# Substitutions in a nanobody against a Comamonadaceae transcriptional regulator

A tryptophan stood out among the residues of the binding site on this target, a transcriptional regulator from Comamonadaceae, or possibly one domain of it. The site combined nonpolar helical surface with acidic side chains and a short, glycine-containing loop. The binder was a 120-residue nanobody.

Target sequence: MNLRSYLDLLPHGDIRKFAQRLCISSVYLQQLAARLDGRRPSPGLCRRIERETDGAVTLAELRPEDWMEIWPEIAESQSAAIVPA

Starting nanobody: QVQLQESGGGLVQPGGSLRLSCTASESLSSLLTVGWYRQISGKERELVARINIKNGFADYSDSVKGRFTITRDNTKNTVYLQMNSLKRGDTAVYYCNALLVENKRLAKIWGQGTQVTVSS

In silico complex, binder last:
Amino acid sequence: MNLRSYLDLLPHGDIRKFAQRLCISSVYLQQLAARLDGRRPSPGLCRRIERETDGAVTLAELRPEDWMEIWPEIAESQSAAIVPA
Amino acid sequence: QVQLQESGGGLVQPGGSLRLSCTASESLSSLLTVGWYRQISGKERELVARINIKNGFADYSDSVKGRFTITRDNTKNTVYLQMNSLKRGDTAVYYCNALLVENKRLAKIWGQGTQVTVSS
Repeated sequence: MNLRSYLDLLPHGDIRKFAQRLCISSVYLQQLAARLDGRRPSPGLCRRIERETDGAVTLAELRPEDWMEIWPEIAESQSAAIVPA
Repeated sequence: QVQLQESGGGLVQPGGSLRLSCTASESLSSLLTVGWYRQISGKERELVARINIKNGFADYSDSVKGRFTITRDNTKNTVYLQMNSLKRGDTAVYYCNALLVENKRLAKIWGQGTQVTVSS
């Protein structure tokens, strides 16, 4: 699921706690979820978001344009599962 | 409510293999993620492996990378943990966990756990 949808499922006040666990401001977290100005989390923050969302928000959701370049081993694994025709 | 049933635990020699199964009482497609956690005696529960149900993304702890593989079979509503090259340090109770949406809120559910013992 995308980050916006994940945050919309959190109880009131839990978005602030989630931002604190990520070591970022709540404002920045909301900007990432809204994708303002093409904002993308750093690769390290992507990994923290993936962990803190229990895998519901994946690296591919957070950086759709370049996740395969940053994590080629993951891209190869997903492609191999689809391709063997 | 969704329930998780683990199976496949047991006693195995170092270097051996086991396959754990986690069967959901409903379709896997109703879940966001399914994962395996373990509790080593005297320690806190830790993530072992996790899979995103929609896209198949898998994540592993560093201690099990290259030895364990998490997979899903949507036709059997089952997630598997294939554990190869088992070490004594892998001895633990293994728990299946799922993340899902209930009543427009995130919810986590846990299985009862299955014992894995690596000993000669």

Residues are numbered sequentially along each chain, not by an antibody convention. All structures and binding changes described here are computational predictions, not observations.

At the start, the nanobody's CDR1 and CDR2 loops met the target's loop around Gly55, and CDR2 extended to the target's Trp67. CDR3 lay against the target's Tyr6, Leu9 and Asp54. Each step modified the best design so far and was compared with it.

## 1. Asn52 to Thr

Changing Asn52 to Thr in CDR2 weakened predicted binding. Asparagine had hydrogen-bonded to the backbone of the target's Gly55 and Ala56. Threonine kept the Gly55 bond and a contact with target Thr58, but was probably too short to bridge both backbone sites. The binder's Thr33 also lost its hydrogen bond to target Asp54. Asn52 was retained.

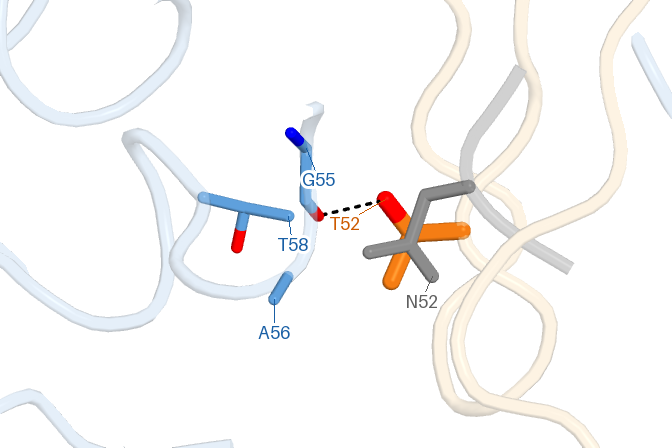
Asn52 to Thr beside target Gly55, Ala56 and Thr58, with the old side chain gray, the new one orange and target residues blue. Each close-up shows one of several predicted models, with close polar atoms joined by dashes; the discussion ignores those that don't recur across predictions.

## 2. Leu99 to Tyr and Leu106 to Arg

Together, Leu99 to Tyr and Leu106 to Arg in CDR3 were predicted to be severely damaging, and no reliable bound structure emerged. Leu99 had only grazed the target, whereas Leu106 had rested against the target's Tyr6 and Leu9. A charged arginine plausibly suited that nonpolar patch poorly, but this step could not separate the substitutions. Both were dropped.

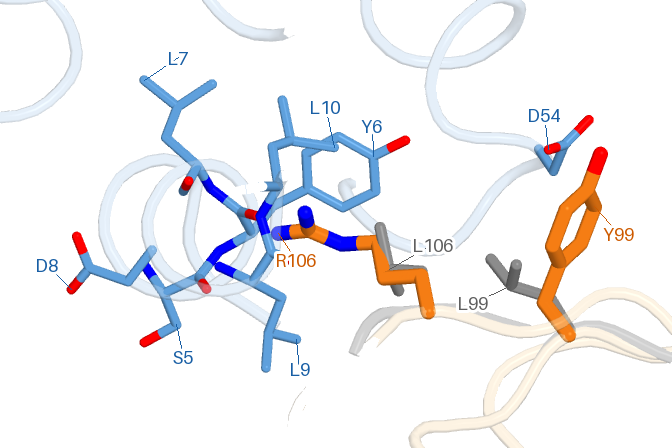
Leu99 to Tyr and Leu106 to Arg, laid onto the earlier pose, with target residues including Tyr6, Leu9 and Asp54.

## 3. Ala58 to Met

With Ala58 changed to Met in CDR2, predicted binding was stronger. Alanine had scarcely reached the target's Gln78. Methionine lay against that residue and hydrogen-bonded to it through its own backbone, while the binder's framework Tyr60 gained contact with target Ser77. The longer side chain seemed to settle this edge of the nanobody against the helix. Met58 was carried forward.

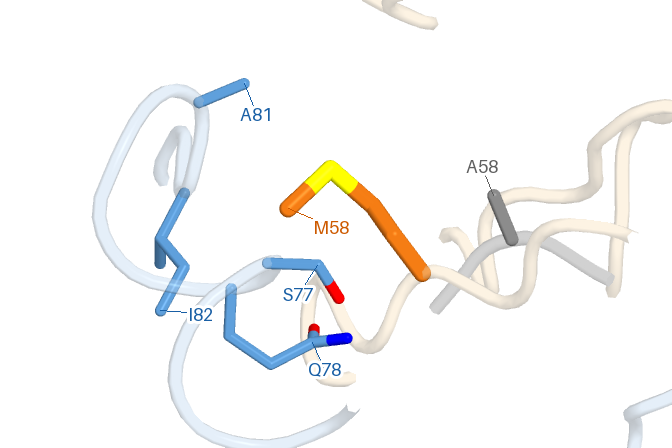
Ala58 to Met near target Ser77, Gln78, Ala81 and Ile82.

## 4. Arg105 to Tyr

Replacing Arg105 with Tyr in CDR3 left predicted binding about the same. Arginine had brushed the target's Leu9 and Pro11. The tyrosine ring made fuller contact with target Leu10 and Pro11, and the binder's Thr33 gained contact with target Ala56. These additions brought no clear benefit, so Arg105 stayed.

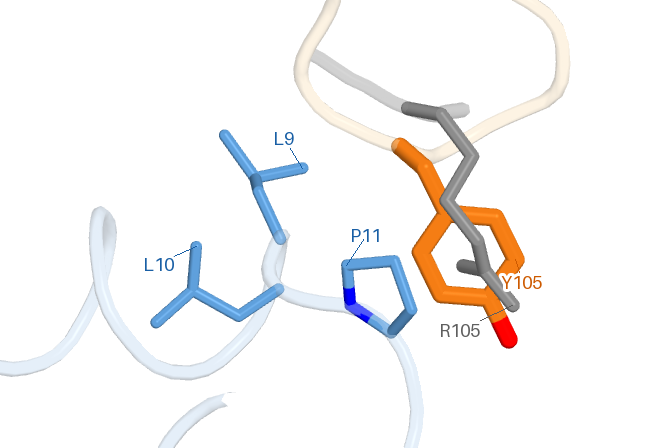
Arg105 to Tyr beside target Leu9, Leu10 and Pro11.

## 5. Asn55 to Asp

The CDR2 variant with Asn55 changed to Asp was predicted to bind much more weakly and could not be placed reliably on the target. Asparagine had hydrogen-bonded to the target's Thr58. Aspartate is nearly identical in shape, so its negative charge, which is costly to shield from water at an interface, was the likely problem. It was not adopted.

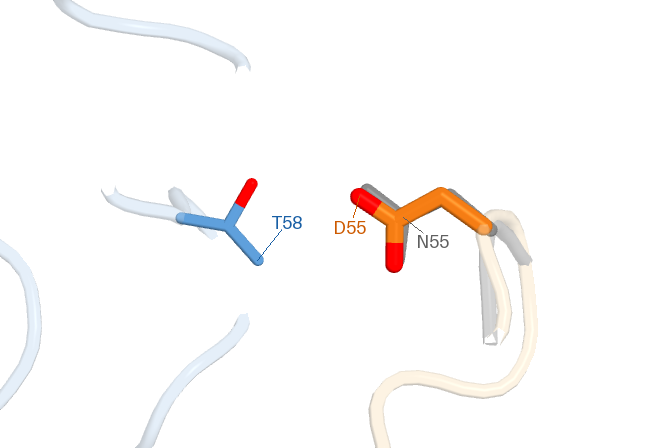
Asn55 to Asp, laid onto the earlier pose, beside target Thr58.

## 6. Thr33 to Glu

Substituting Glu for Thr33 in CDR1 made predicted binding far weaker and left the binding geometry uncertain. Threonine had sat against the target's Gly55 and hydrogen-bonded to the backbone of target Asp54. Glutamate was probably too long for this close approach and would have brought negative charge toward an acidic loop. The variant was discarded.

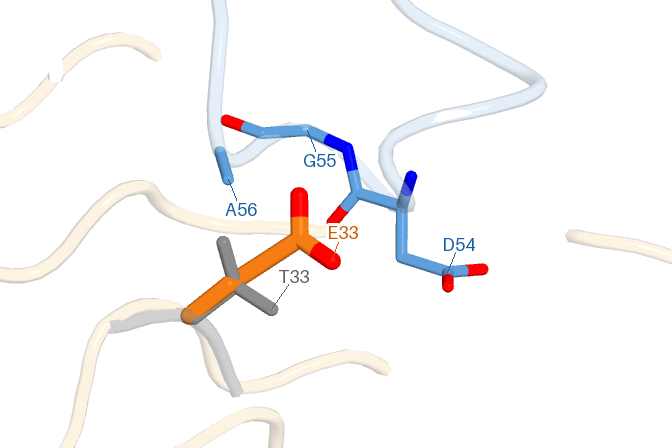
Thr33 to Glu, laid onto the earlier pose, with target Asp54, Gly55 and Ala56.

## 7. Asn52 to Lys

The change of Asn52 to Lys in CDR2 was predicted to be highly damaging, with no dependable model of the complex. A long, charged lysine presumably could not reproduce the compact amide's hydrogen bonds to the backbone of both Gly55 and Ala56 on the target. Asn52 remained.

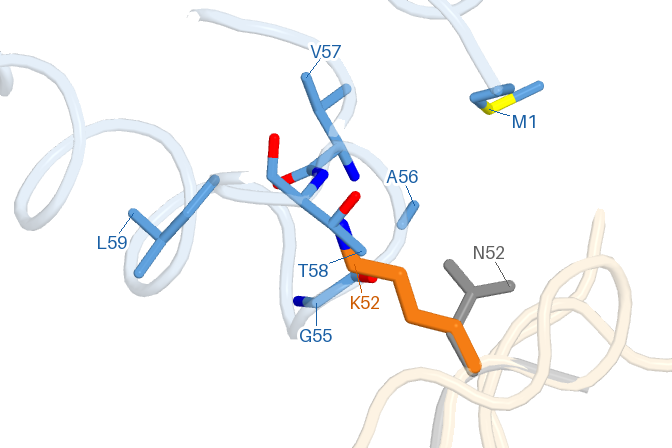
Asn52 to Lys, laid onto the earlier pose, among target residues including Met1, Gly55, Ala56 and Thr58.

## 8. Lys108 to Asn

When Lys108 was changed to Asn in CDR3, predicted binding was much weaker and the nanobody's placement became unreliable. Lysine had formed a salt bridge with the target's Asp54. Asparagine is shorter and neutral, so the result suggested that this charge pair helped anchor CDR3. Lys108 was kept.

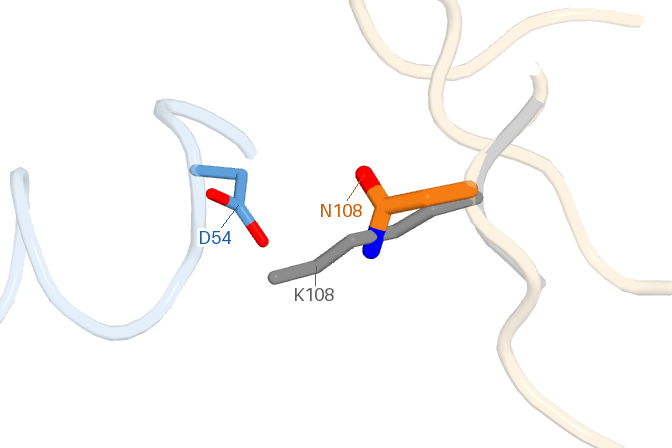
Lys108 to Asn, laid onto the earlier pose, beside target Asp54.

## 9. Thr33 to Val and Lys54 to Glu

The combination of Thr33 to Val in CDR1 and Lys54 to Glu in CDR2 was predicted to be advantageous. Valine, similar in shape to threonine but nonpolar, gave up the hydrogen bond to target Asp54 and fitted against target Gly55 and Ala56. The binder's Lys54 had made no consistent contact, whereas Glu54 hydrogen-bonded to the backbone of target Met1. The binder's Arg50 also moved its hydrogen bond from the backbone of target Asp54 to that of target Glu50. Neither substitution could be credited alone, and both were carried forward.

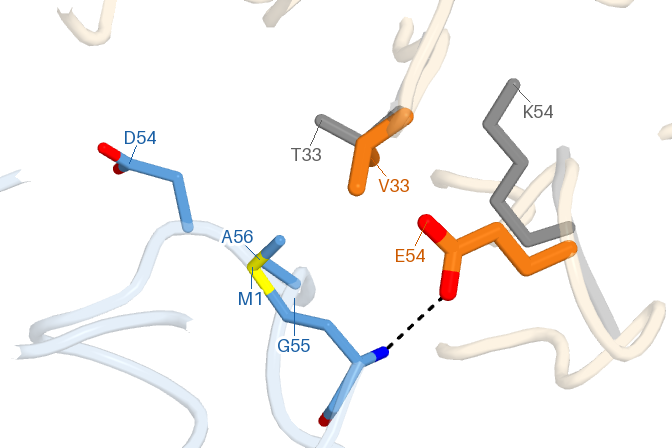
Thr33 to Val and Lys54 to Glu with target Met1, Asp54, Gly55 and Ala56.

## 10. Asn55 to Ala

Trimming Asn55 to Ala in CDR2 was predicted to be tolerated, with little change in binding. The hydrogen bond to target Thr58 disappeared, as did the one from the binder's Glu54 to target Met1. Both thus appeared dispensable here, supporting the view that aspartate had done harm in step 5 through its charge. With nothing gained, Asn55 stayed.

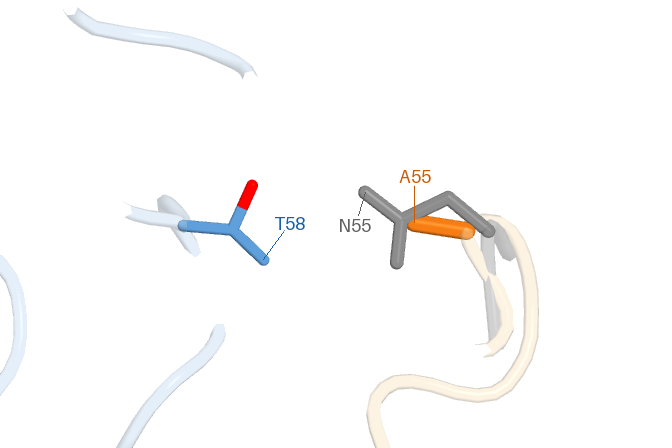
Asn55 to Ala beside target Thr58.

## 11. Asp59 to Asn

After Asp59 was changed to Asn in CDR2, the nanobody was predicted to bind more tightly. Aspartate had sat close to the target's Glu50, pairing like charges. Asparagine hydrogen-bonded to that glutamate instead, apparently turning a repulsion into an attraction with almost no change in size. Asn59 joined the best design so far.

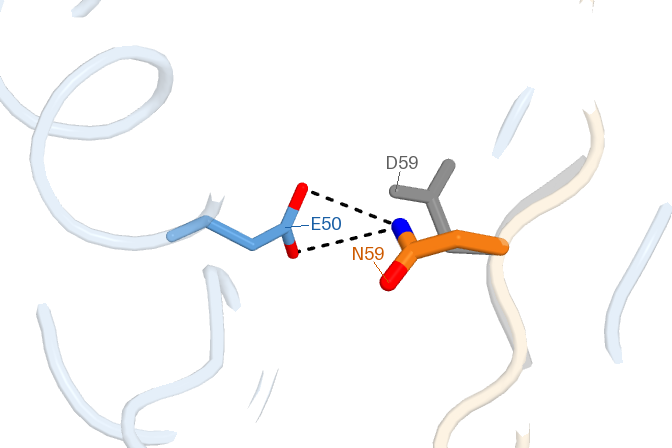
Asp59 to Asn beside target Glu50.

## 12. Asn52 to Gly

Predicted binding was weaker with Asn52 changed to Gly in CDR2. Glycine held none of asparagine's contacts with target Gly55, Ala56 and Thr58. The losses spread: the binder's Val33 left target Gly55, and its Glu54 and Asn55 lost their hydrogen bonds to the target. Asn52 therefore seemed to position its neighbors as well, and it was retained.

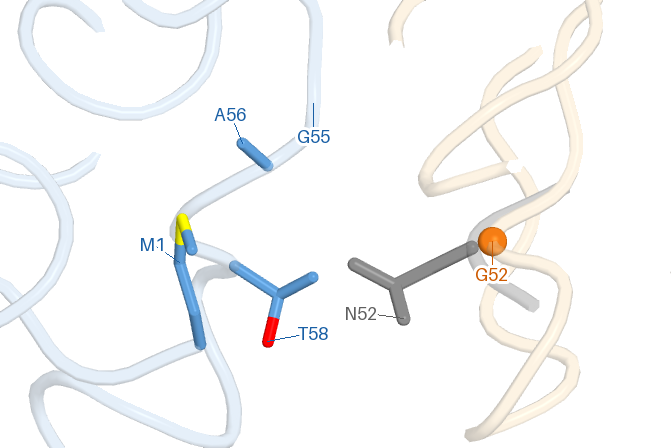
Asn52 to Gly with target Met1, Gly55, Ala56 and Thr58.

## 13. Lys108 to Arg

Exchanging Lys108 for Arg in CDR3 left predicted binding essentially unchanged. Arginine preserved the salt bridge with target Asp54. Set beside step 8, this suggested that a long, positively charged side chain mattered more than its exact identity. The design kept lysine.

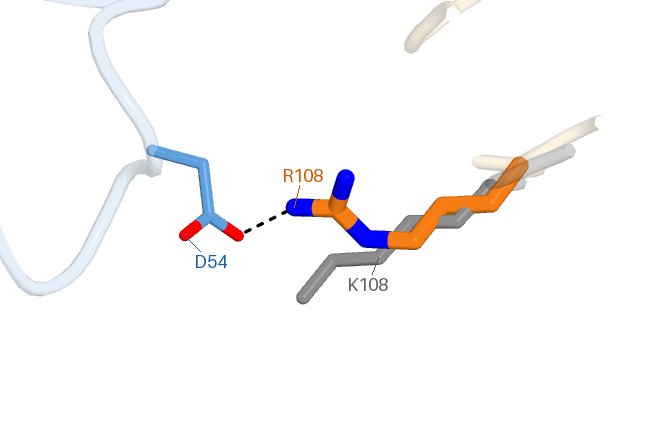
Lys108 to Arg beside target Asp54.

## 14. Asn52 to Lys

Asn52 to Lys, repeated in the updated CDR2, gave weaker predicted binding, though the loss was smaller than in step 7. This time a bound structure emerged, with lysine hydrogen-bonded to the backbone of target Met1 and Ala56 and forming a salt bridge with target Glu61. However, the bond to target Gly55 was gone, the binder's Asn55 lost its bond to target Thr58, and the binder's Glu54 came near the like-charged Glu61. The new contacts apparently did not compensate, and lysine was rejected.

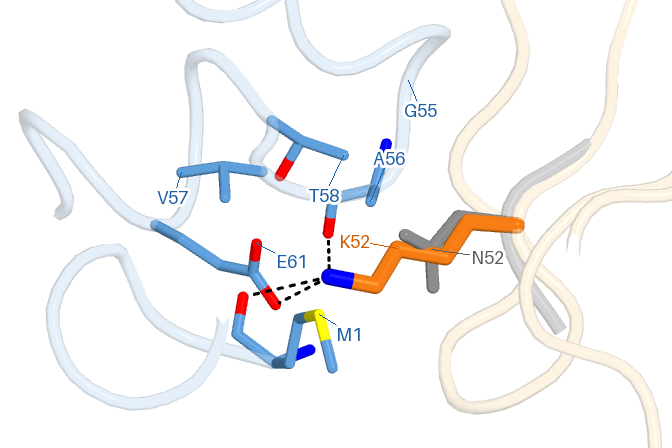
Asn52 to Lys with target residues including Met1, Gly55, Ala56, Thr58 and Glu61.

## 15. Arg50 to Tyr

Changing Arg50 to Tyr in CDR2 was predicted to be damaging. Arginine had hydrogen-bonded to the backbone of target Glu50 and lain along target Asp54 and Gly55. Tyrosine touched Glu50 and Gly55 and still hydrogen-bonded to Glu50, but lost Asp54. Removing a positive charge between these acidic residues probably contributed. Arg50 was kept.

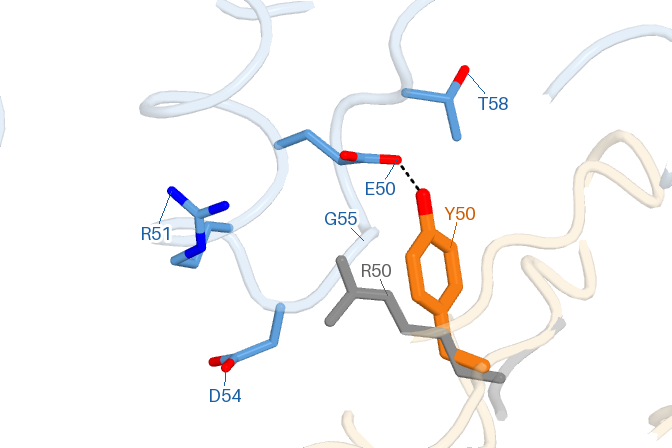
Arg50 to Tyr with target Glu50, Arg51, Asp54, Gly55 and Thr58.

## 16. Phe57 to Glu

With Phe57 changed to Glu in CDR2, the design was predicted to bind more weakly. The ring had nestled among the target's Thr58, Leu59, Ala60, Trp67, Ile74 and Gln78. Glutamate gained a hydrogen bond to the Leu59 backbone, but lost Ala60 and Trp67 and brought its charge near target Glu50. Neighboring contacts rearranged, with the binder's Met58 shifting from target Gln78 to Ser77 and its Arg50 losing the bond to Glu50. This largely nonpolar pocket seemed ill suited to an acid, and Phe57 remained.

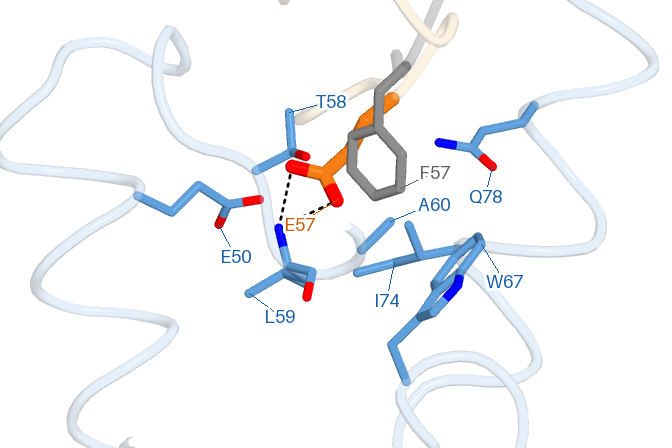
Phe57 to Glu among target residues including Glu50, Leu59, Ala60, Trp67 and Ile74.

## 17. Gly56 to Asp and Leu99 to Tyr

Introduced together, Gly56 to Asp in CDR2 and Leu99 to Tyr in CDR3 were predicted to be tolerated, leaving binding about the same. Aspartate, like glycine, only skimmed target Gln78. Tyrosine reached further than leucine, hydrogen-bonding to target Tyr6 and contacting target Asp54 and Ala56. These contacts gave no net gain, and neither substitution was kept. The accommodation of Tyr99 pointed to Arg106 as the likelier problem in step 2, although the surrounding design had since changed.

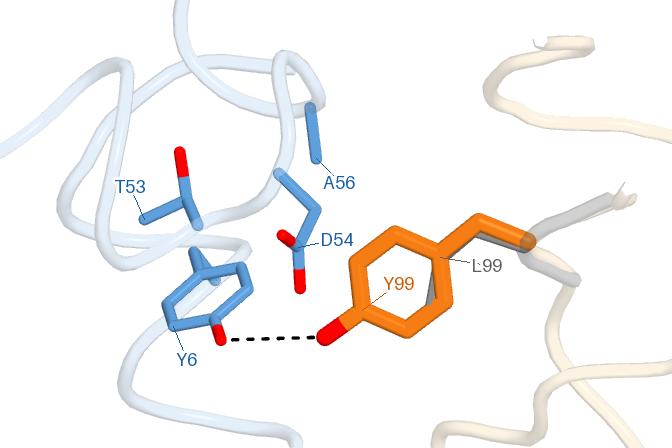
Leu99 to Tyr with target Tyr6, Thr53, Asp54 and Ala56.

## 18. Phe57 to Ile and Leu106 to Gly

Pairing Phe57 to Ile in CDR2 with Leu106 to Gly in CDR3 made predicted binding far weaker. The smaller isoleucine still touched target Trp67 but no longer reached target Leu59 or Ile74. Glycine lost target Tyr6 and scarcely met target Leu9, and the binder's Tyr60 left target Ser77. Nonpolar contact thinned at both patches at once, so the loss could not be apportioned. Both substitutions were dropped.

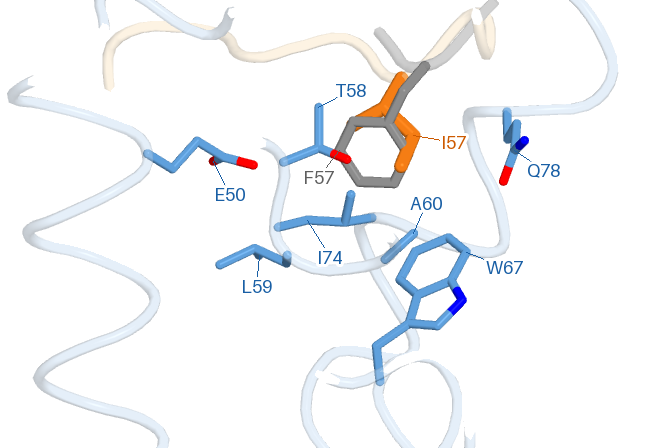
Phe57 to Ile among target residues including Leu59, Ala60, Trp67 and Ile74.

## The final design and what the target favors

The best design overall came from step 11 and carried Thr33 to Val, Lys54 to Glu, Ala58 to Met and Asp59 to Asn. Its predicted binding was far stronger than that of the starting nanobody, and its interface was modelled with confidence.

Final nanobody: QVQLQESGGGLVQPGGSLRLSCTASESLSSLLVVGWYRQISGKERELVARINIENGFMNYSDSVKGRFTITRDNTKNTVYLQMNSLKRGDTAVYYCNALLVENKRLAKIWGQGTQVTVSS

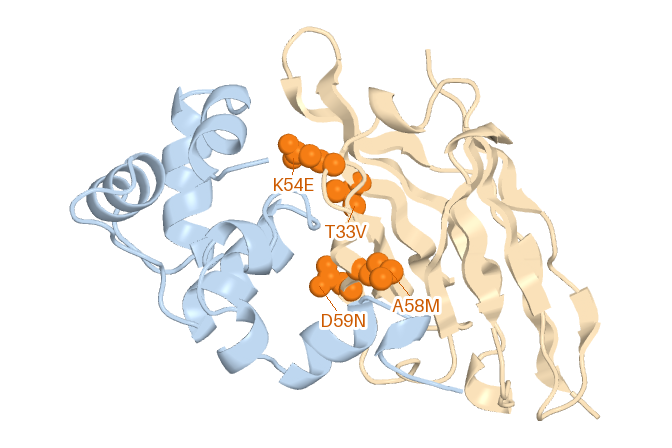
The final complex, with the target pale blue, the binder pale orange and side chains that differ from the start as orange spheres.

The predictions favored a binder that fitted closely against the target's Asp54 to Thr58 loop. Asparagine at binder position 52, bonded to the loop's backbone, outperformed threonine, glycine and lysine. Binder position 33 suited a small branched side chain, with valine favored alongside Glu54.

Near the target's acidic Glu50 and Asp54, the predictions favored arginine at binder position 50, lysine or arginine at 108, and a neutral hydrogen-bond donor at 59. At the nonpolar patches, they favored the binder's Phe57 beside target Trp67 and probably its Leu106 against target Tyr6 and Leu9, although Leu106 was never changed alone. Methionine at binder position 58 added useful contact with target Gln78.

Extra contacts from binder positions 99 and 105 brought no evident benefit. The predictions argued against acidic side chains at binder positions 33, 55, 57 and 59, against removing the positive charge at 50 or 108, and against shrinking the side chains at 57 and 106 together.